# Mutations in a minibinder against a DMP19 domain protein

The target was the DNA mimic protein DMP19 C-terminal domain-containing protein from Planctomycetota.

Target sequence, possibly a single domain: MNHADVMNSCDTKADRVGMANLTQAEQVIVMVSRANFEIELGGLSAFFYNSAGNYAVETVAALEAIGAENAAGVLRTAIARFPGGSVPTDREQRYAGWMSVSGSFGPLDQEYYRNEPDVFSRLCAFIDAHAAELWEHAEEV

Starting binder sequence: MRIKAEGLSKEQRAKLRDGISFVGRLGPSKMTASGRMTFYVDFDDDEPENVREFRAALAEAEA

A model of the two together, with the target as the first chain:
Amino acid sequence: MNHADVMNSCDTKADRVGMANLTQAEQVIVMVSRANFEIELGGLSAFFYNSAGNYAVETVAALEAIGAENAAGVLRTAIARFPGGSVPTDREQRYAGWMSVSGSFGPLDQEYYRNEPDVFSRLCAFIDAHAAELWEHAEEV
Amino acid sequence: MRIKAEGLSKEQRAKLRDGISFVGRLGPSKMTASGRMTFYVDFDDDEPENVREFRAALAEAEA
């Protein structure tokens, strides 16, 4: 199983059983891969707008867990821009805050893009480090 | 409405991003070993202009 297969499998499992029913390693993989793709395609604004943003705070911790400290810092800074410095888990409650900040992320997006290759590399290393655990849970699908 | 973007390289995805002016709702995605992505974007019934913009941007990115 290659890195892409692991990412795809964890993402499919998250949709099937819900994030809460994933292992901690699987949760990290799903949150980081979803954040990377959302930000790549539509910037931080898209990340917070879509369901990946339900896990914004946990995604900072996930980036830290794989050692992607610069990217974690970018996301943390973006979260701090929301009214009250918080990002509601519920998308409908988050929408008003999102509207107030969604046009301001340009420089942070550029900083994230500069770090994205490092984030991807660290995610792959995390997958390698947890390979035995991940193979066991892939068989449970 | 759900539109599929199939097998886009990282360069093609960057071109697609640069060609749209709206925030898309991402559906399921898959990555190949080579890093190409297949993914879906969802649109509400009242977004026909965004659908047209996305289709045009996708066609340009694939060229």

All structures and outcomes were computed predictions, and none was measured in an assay.

## The surface around target F37 and L41, and its margins

The predicted change in binding for the binder mutation F39M was a large decrease. In the starting design, which served as the first template, F39 on strand 3 lay against target F37 and L41. With methionine, the binder could not be placed reliably, suggesting that a flexible chain was a poor substitute for the ring on this hydrophobic patch.

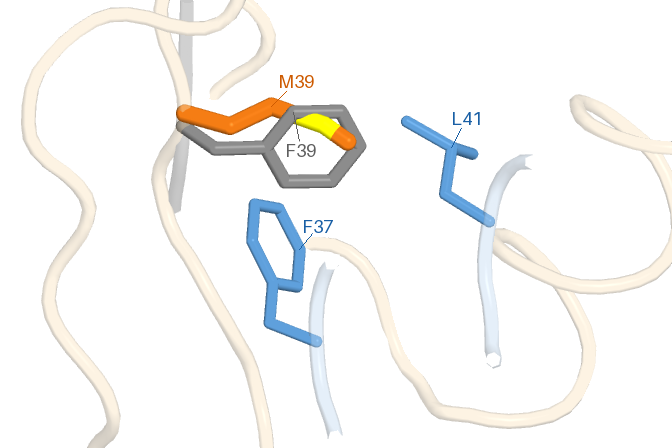
F39M is shown beside target F37 and L41, with the old side chain gray, the new one orange and target residues blue. Here and below, any dashes link polar atoms that lie close in one sampled model; the text counts only contacts that most of the models share.

R13L with A33E was predicted to make binding stronger. On helix 1, R13 had formed a salt bridge with target E40, whereas leucine rested on target F37. In a loop, A33 had only grazed target N2 and A4, whereas glutamate hydrogen-bonded to N2. Either the nonpolar contact or the hydrogen bond could have helped, and both mutations entered the template.

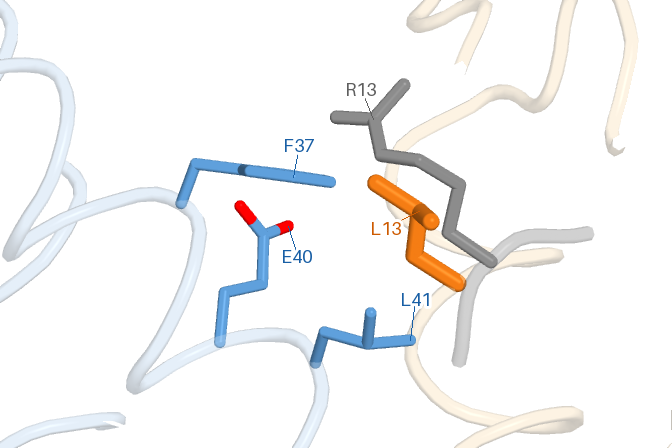
R13L is shown with target F37, E40 and L41.

When the binder took on T32D, the result was an improvement in modelled binding. This strand 2 position barely reached target A4 with either side chain, so the contacts did not explain the gain. T32D was carried forward.

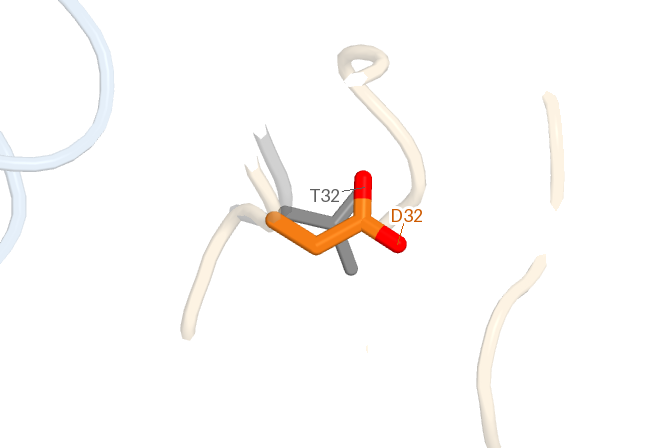
T32D is shown with no target residue near enough to draw.

L16S with L26G was computed to be highly unfavorable for binding. L16 on helix 1 had touched target L41, while loop residue L26 had covered target E38, L41 and N50 and made a backbone hydrogen bond to N50. The design had no dependable bound arrangement, possibly because both mutations stripped hydrophobic cover from target L41 and glycine loosened the loop.

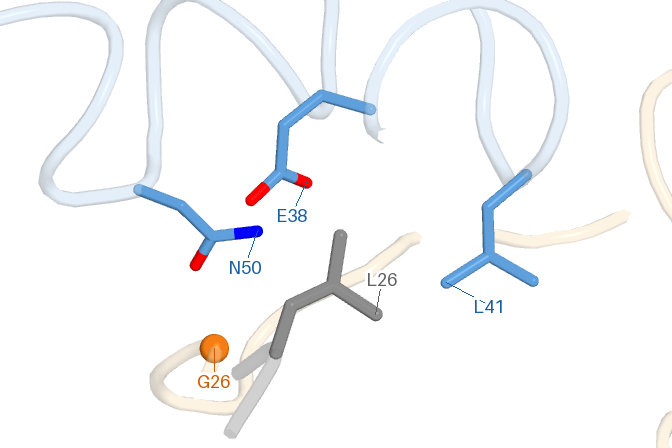
L26G is shown with target E38, L41 and N50.

For R17L with F39Y, predicted binding to the target was much lower. R17 on helix 1 had hydrogen-bonded to the backbone of target E40 and lain along target L41 and Y113. Leucine could not donate that bond, and tyrosine added a hydroxyl to the ring that had faced target F37 and L41. No reliable complex emerged, and either mutation could have been responsible.

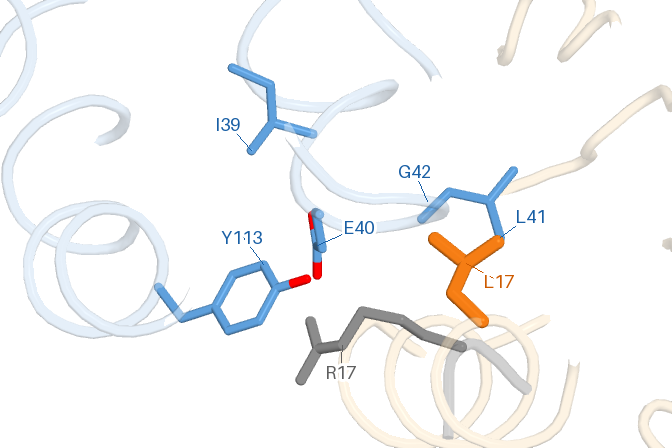
R17L, laid onto the template's pose, is shown with target I39, E40, L41, G42 and Y113.

## Binder strand 2 and helix 1

The computed change in binding for M31Y was a large decrease. M31 on strand 2 had nestled among target A4, M7 and F120. Tyrosine kept the contact with M7 and a backbone hydrogen bond to target N8 but lost A4 and F120, and binder L13 left target F37. The rigid, polar-tipped ring probably fitted this site less well than methionine.

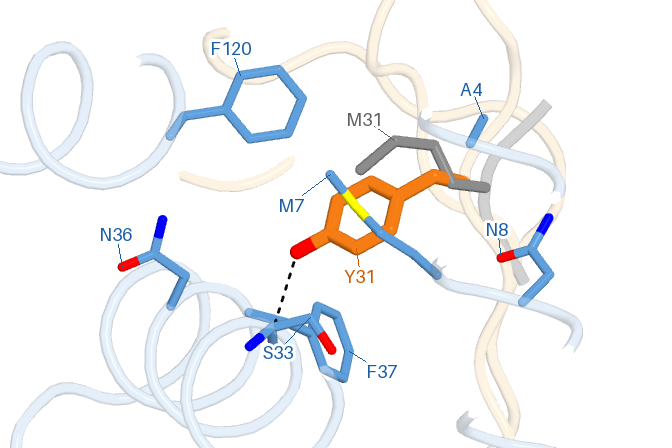
M31Y is shown with target residues including A4, M7, N8 and F120.

In the prediction, R17M made binding much weaker. Methionine still touched target L41 but lost target Y113 and the hydrogen bond to the target E40 backbone, while binder L16 also came off L41. This single mutation suggested that a long nonpolar chain could not replace arginine's hydrogen-bonding head.

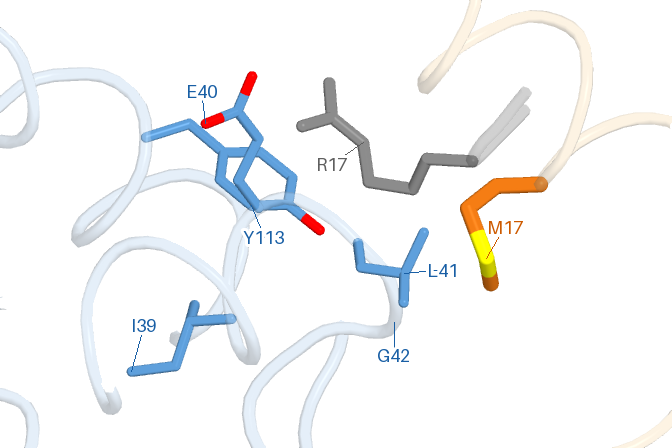
R17M is shown with target I39, E40, L41, G42 and Y113.

Giving the binder L16A resulted in essentially no change in expected binding, and the template was retained. Alanine lost leucine's contact with target L41, while binder R17 gained a hydrogen bond to target Y113. The leucine contact was apparently dispensable or compensated. This pointed toward L26G in the earlier L16S and L26G pair, although serine was never tested alone.

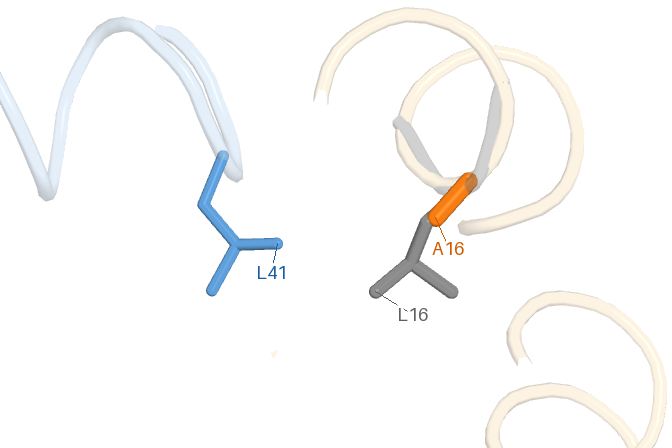
L16A is shown beside target L41.

## The binder's central loop and its neighbors

G24P was predicted to be favorable for binding to the target. The loop glycine had offered only a backbone hydrogen bond to target N50, which proline preserved while adding contacts with target G42 and A46. Binder V23 also shifted from target L41 onto S45, Y49 and W98. Proline plausibly filled a shallow space and stiffened the loop, and it joined the template.

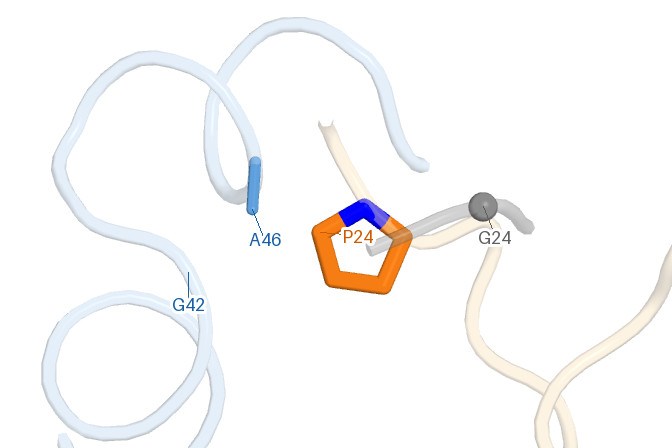
G24P is shown with target G42 and A46.

For L26Y with F39L, modelled binding was far lower. In the template, L26 had met target E38, L41 and N50, and F39 had met target F37 and L41. The design could not be positioned with confidence, so its new contacts were unknown. Tyrosine may have crowded the loop's site, but its effect was not separated from that of the smaller residue on strand 3.

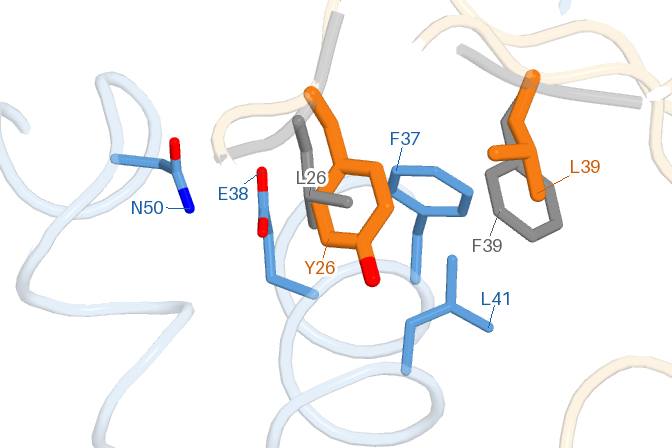
L26Y and F39L are shown with target F37, E38, L41 and N50.

The expected change in binding for R17L with V23T was a large decrease. L17 touched target L41 and G42 but lacked arginine's bond to the target E40 backbone and its contact with Y113. T23 kept target A46, Y49 and W98 but lost S45, and binder P24 slipped off A46. Given the R17M result, losing arginine was a likely cause, though a hydroxyl on a largely nonpolar surface may have added to the cost.

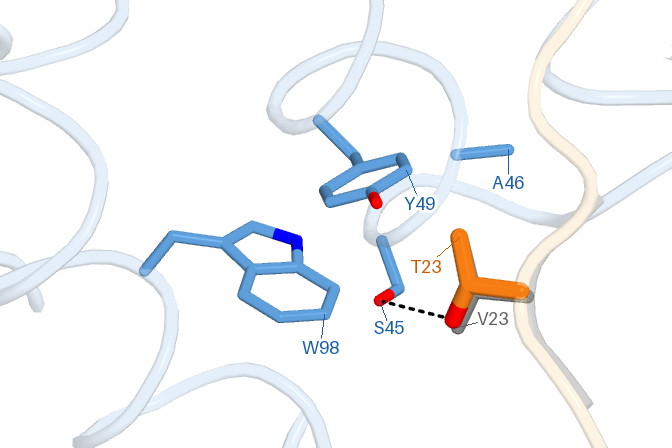
V23T is shown with target S45, A46, Y49 and W98.

V23I was computed to make binding weaker. Isoleucine touched target S45, A46, Y49 and W98 just as valine had, so the contacts offered no explanation. The site may have had little room for the extra carbon.

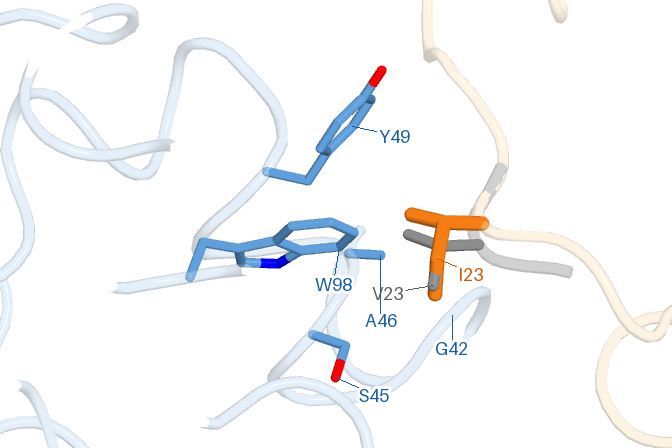
V23I is shown with target G42, S45, A46, Y49 and W98.

## The binder's strands and adjoining contacts

When the binder took on R17K and S29E, the result was a predicted loss of binding. Lysine kept the positive charge and the contact with target L41, but neither the bond to target E40 nor the contact with Y113. On strand 2, E29 still touched target F37, as serine had, but brought a negative charge near target D11 and E38. Both lost contacts and repulsion could have contributed.

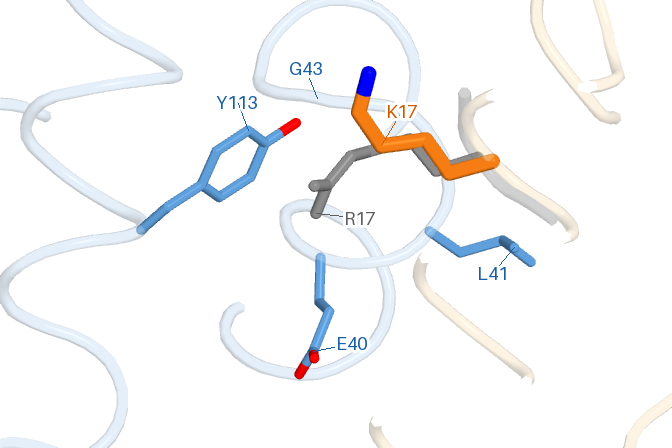
R17K is shown with target E40, L41, G43 and Y113.

D32M with F39L had no appreciable effect on computed binding, and neither mutation was kept. M32, like aspartate, only brushed target A4, and L39 preserved the ring's contacts with target F37 and L41. Unless the mutations offset each other, leucine was an adequate substitute, making L26Y the likelier cause of the loss when it accompanied F39L.

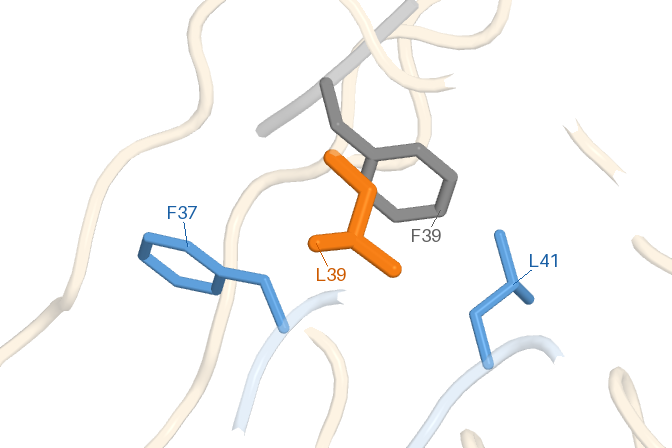
F39L is shown with target F37 and L41.

For P24L with E33D, predicted binding held about steady, leaving the template unchanged. L24 kept the backbone bond to target N50 and exchanged target G42 and A46 for L41. E33 had by then only grazed target N2 and A4, whereas D33 hydrogen-bonded to N2 but sat near the like-charged target D5. Gains and costs may have balanced.

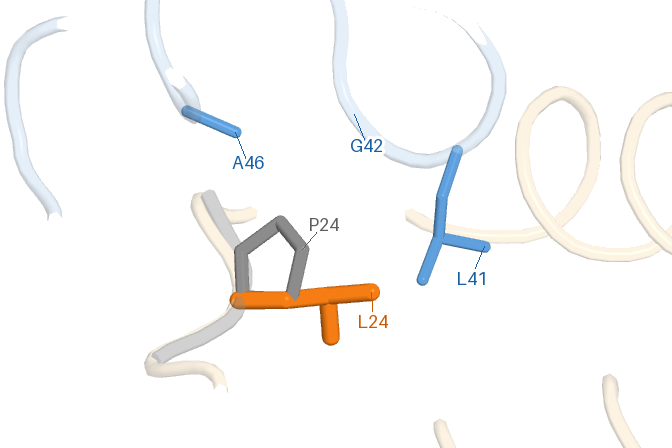
P24L is shown with target L41, G42 and A46.

The modelled change in binding for M31F was a decrease. Phenylalanine retained methionine's contacts with target A4, M7 and F120 and the backbone bond to target N8, so no lost contact accounted for it. Together with M31Y, this suggested that the site preferred a flexible chain to an aromatic ring.

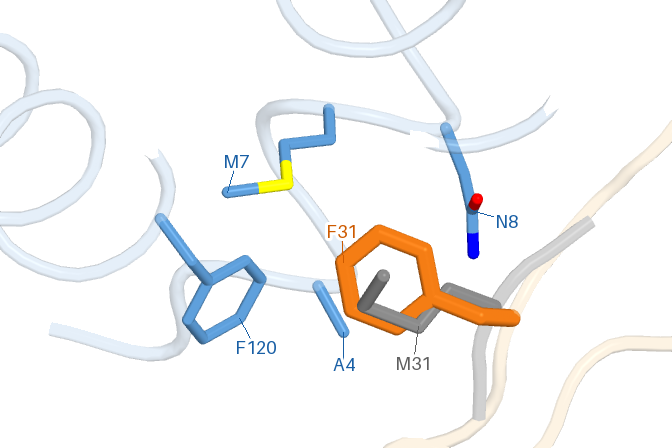
M31F is shown with target A4, M7, N8 and F120.

## The whole interface

The best design carried R13L, G24P, T32D and A33E. It was predicted to bind far better than the starting design, with a confidently modelled interface.

Final binder sequence: MRIKAEGLSKEQLAKLRDGISFVPRLGPSKMDESGRMTFYVDFDDDEPENVREFRAALAEAEA

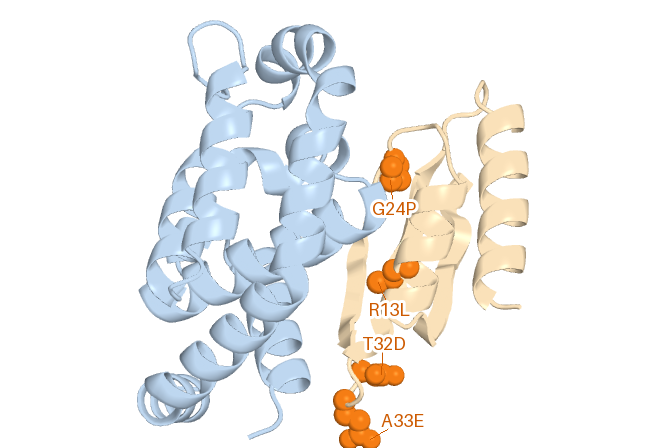
The final complex is shown with the target pale blue, the binder pale orange and the side chains that differ from the start as orange spheres.

The predictions favored a binder that covered target F37 and L41 with nonpolar side chains: phenylalanine or possibly leucine at binder position 39, leucine at 26, and leucine at 13, whose gain was seen only alongside A33E. Around this patch they favored arginine at 17 to bond with the target E40 backbone, and methionine at 31 to fit among target A4, M7 and F120. In the binder loop, they favored valine at 23 against target Y49 and W98, and proline over glycine at 24. Aspartate outperformed threonine at 32 for no evident reason, and position 16 tolerated alanine.

The predictions argued against replacing binder R17, placing aromatic rings at 31, or using methionine at 39 or isoleucine at 23. Less certainly, because they appeared only in pairs, glycine or tyrosine at 26, hydroxyl groups at 23 or 39, and a negative charge at 29 near target D11 and E38 were also disfavored.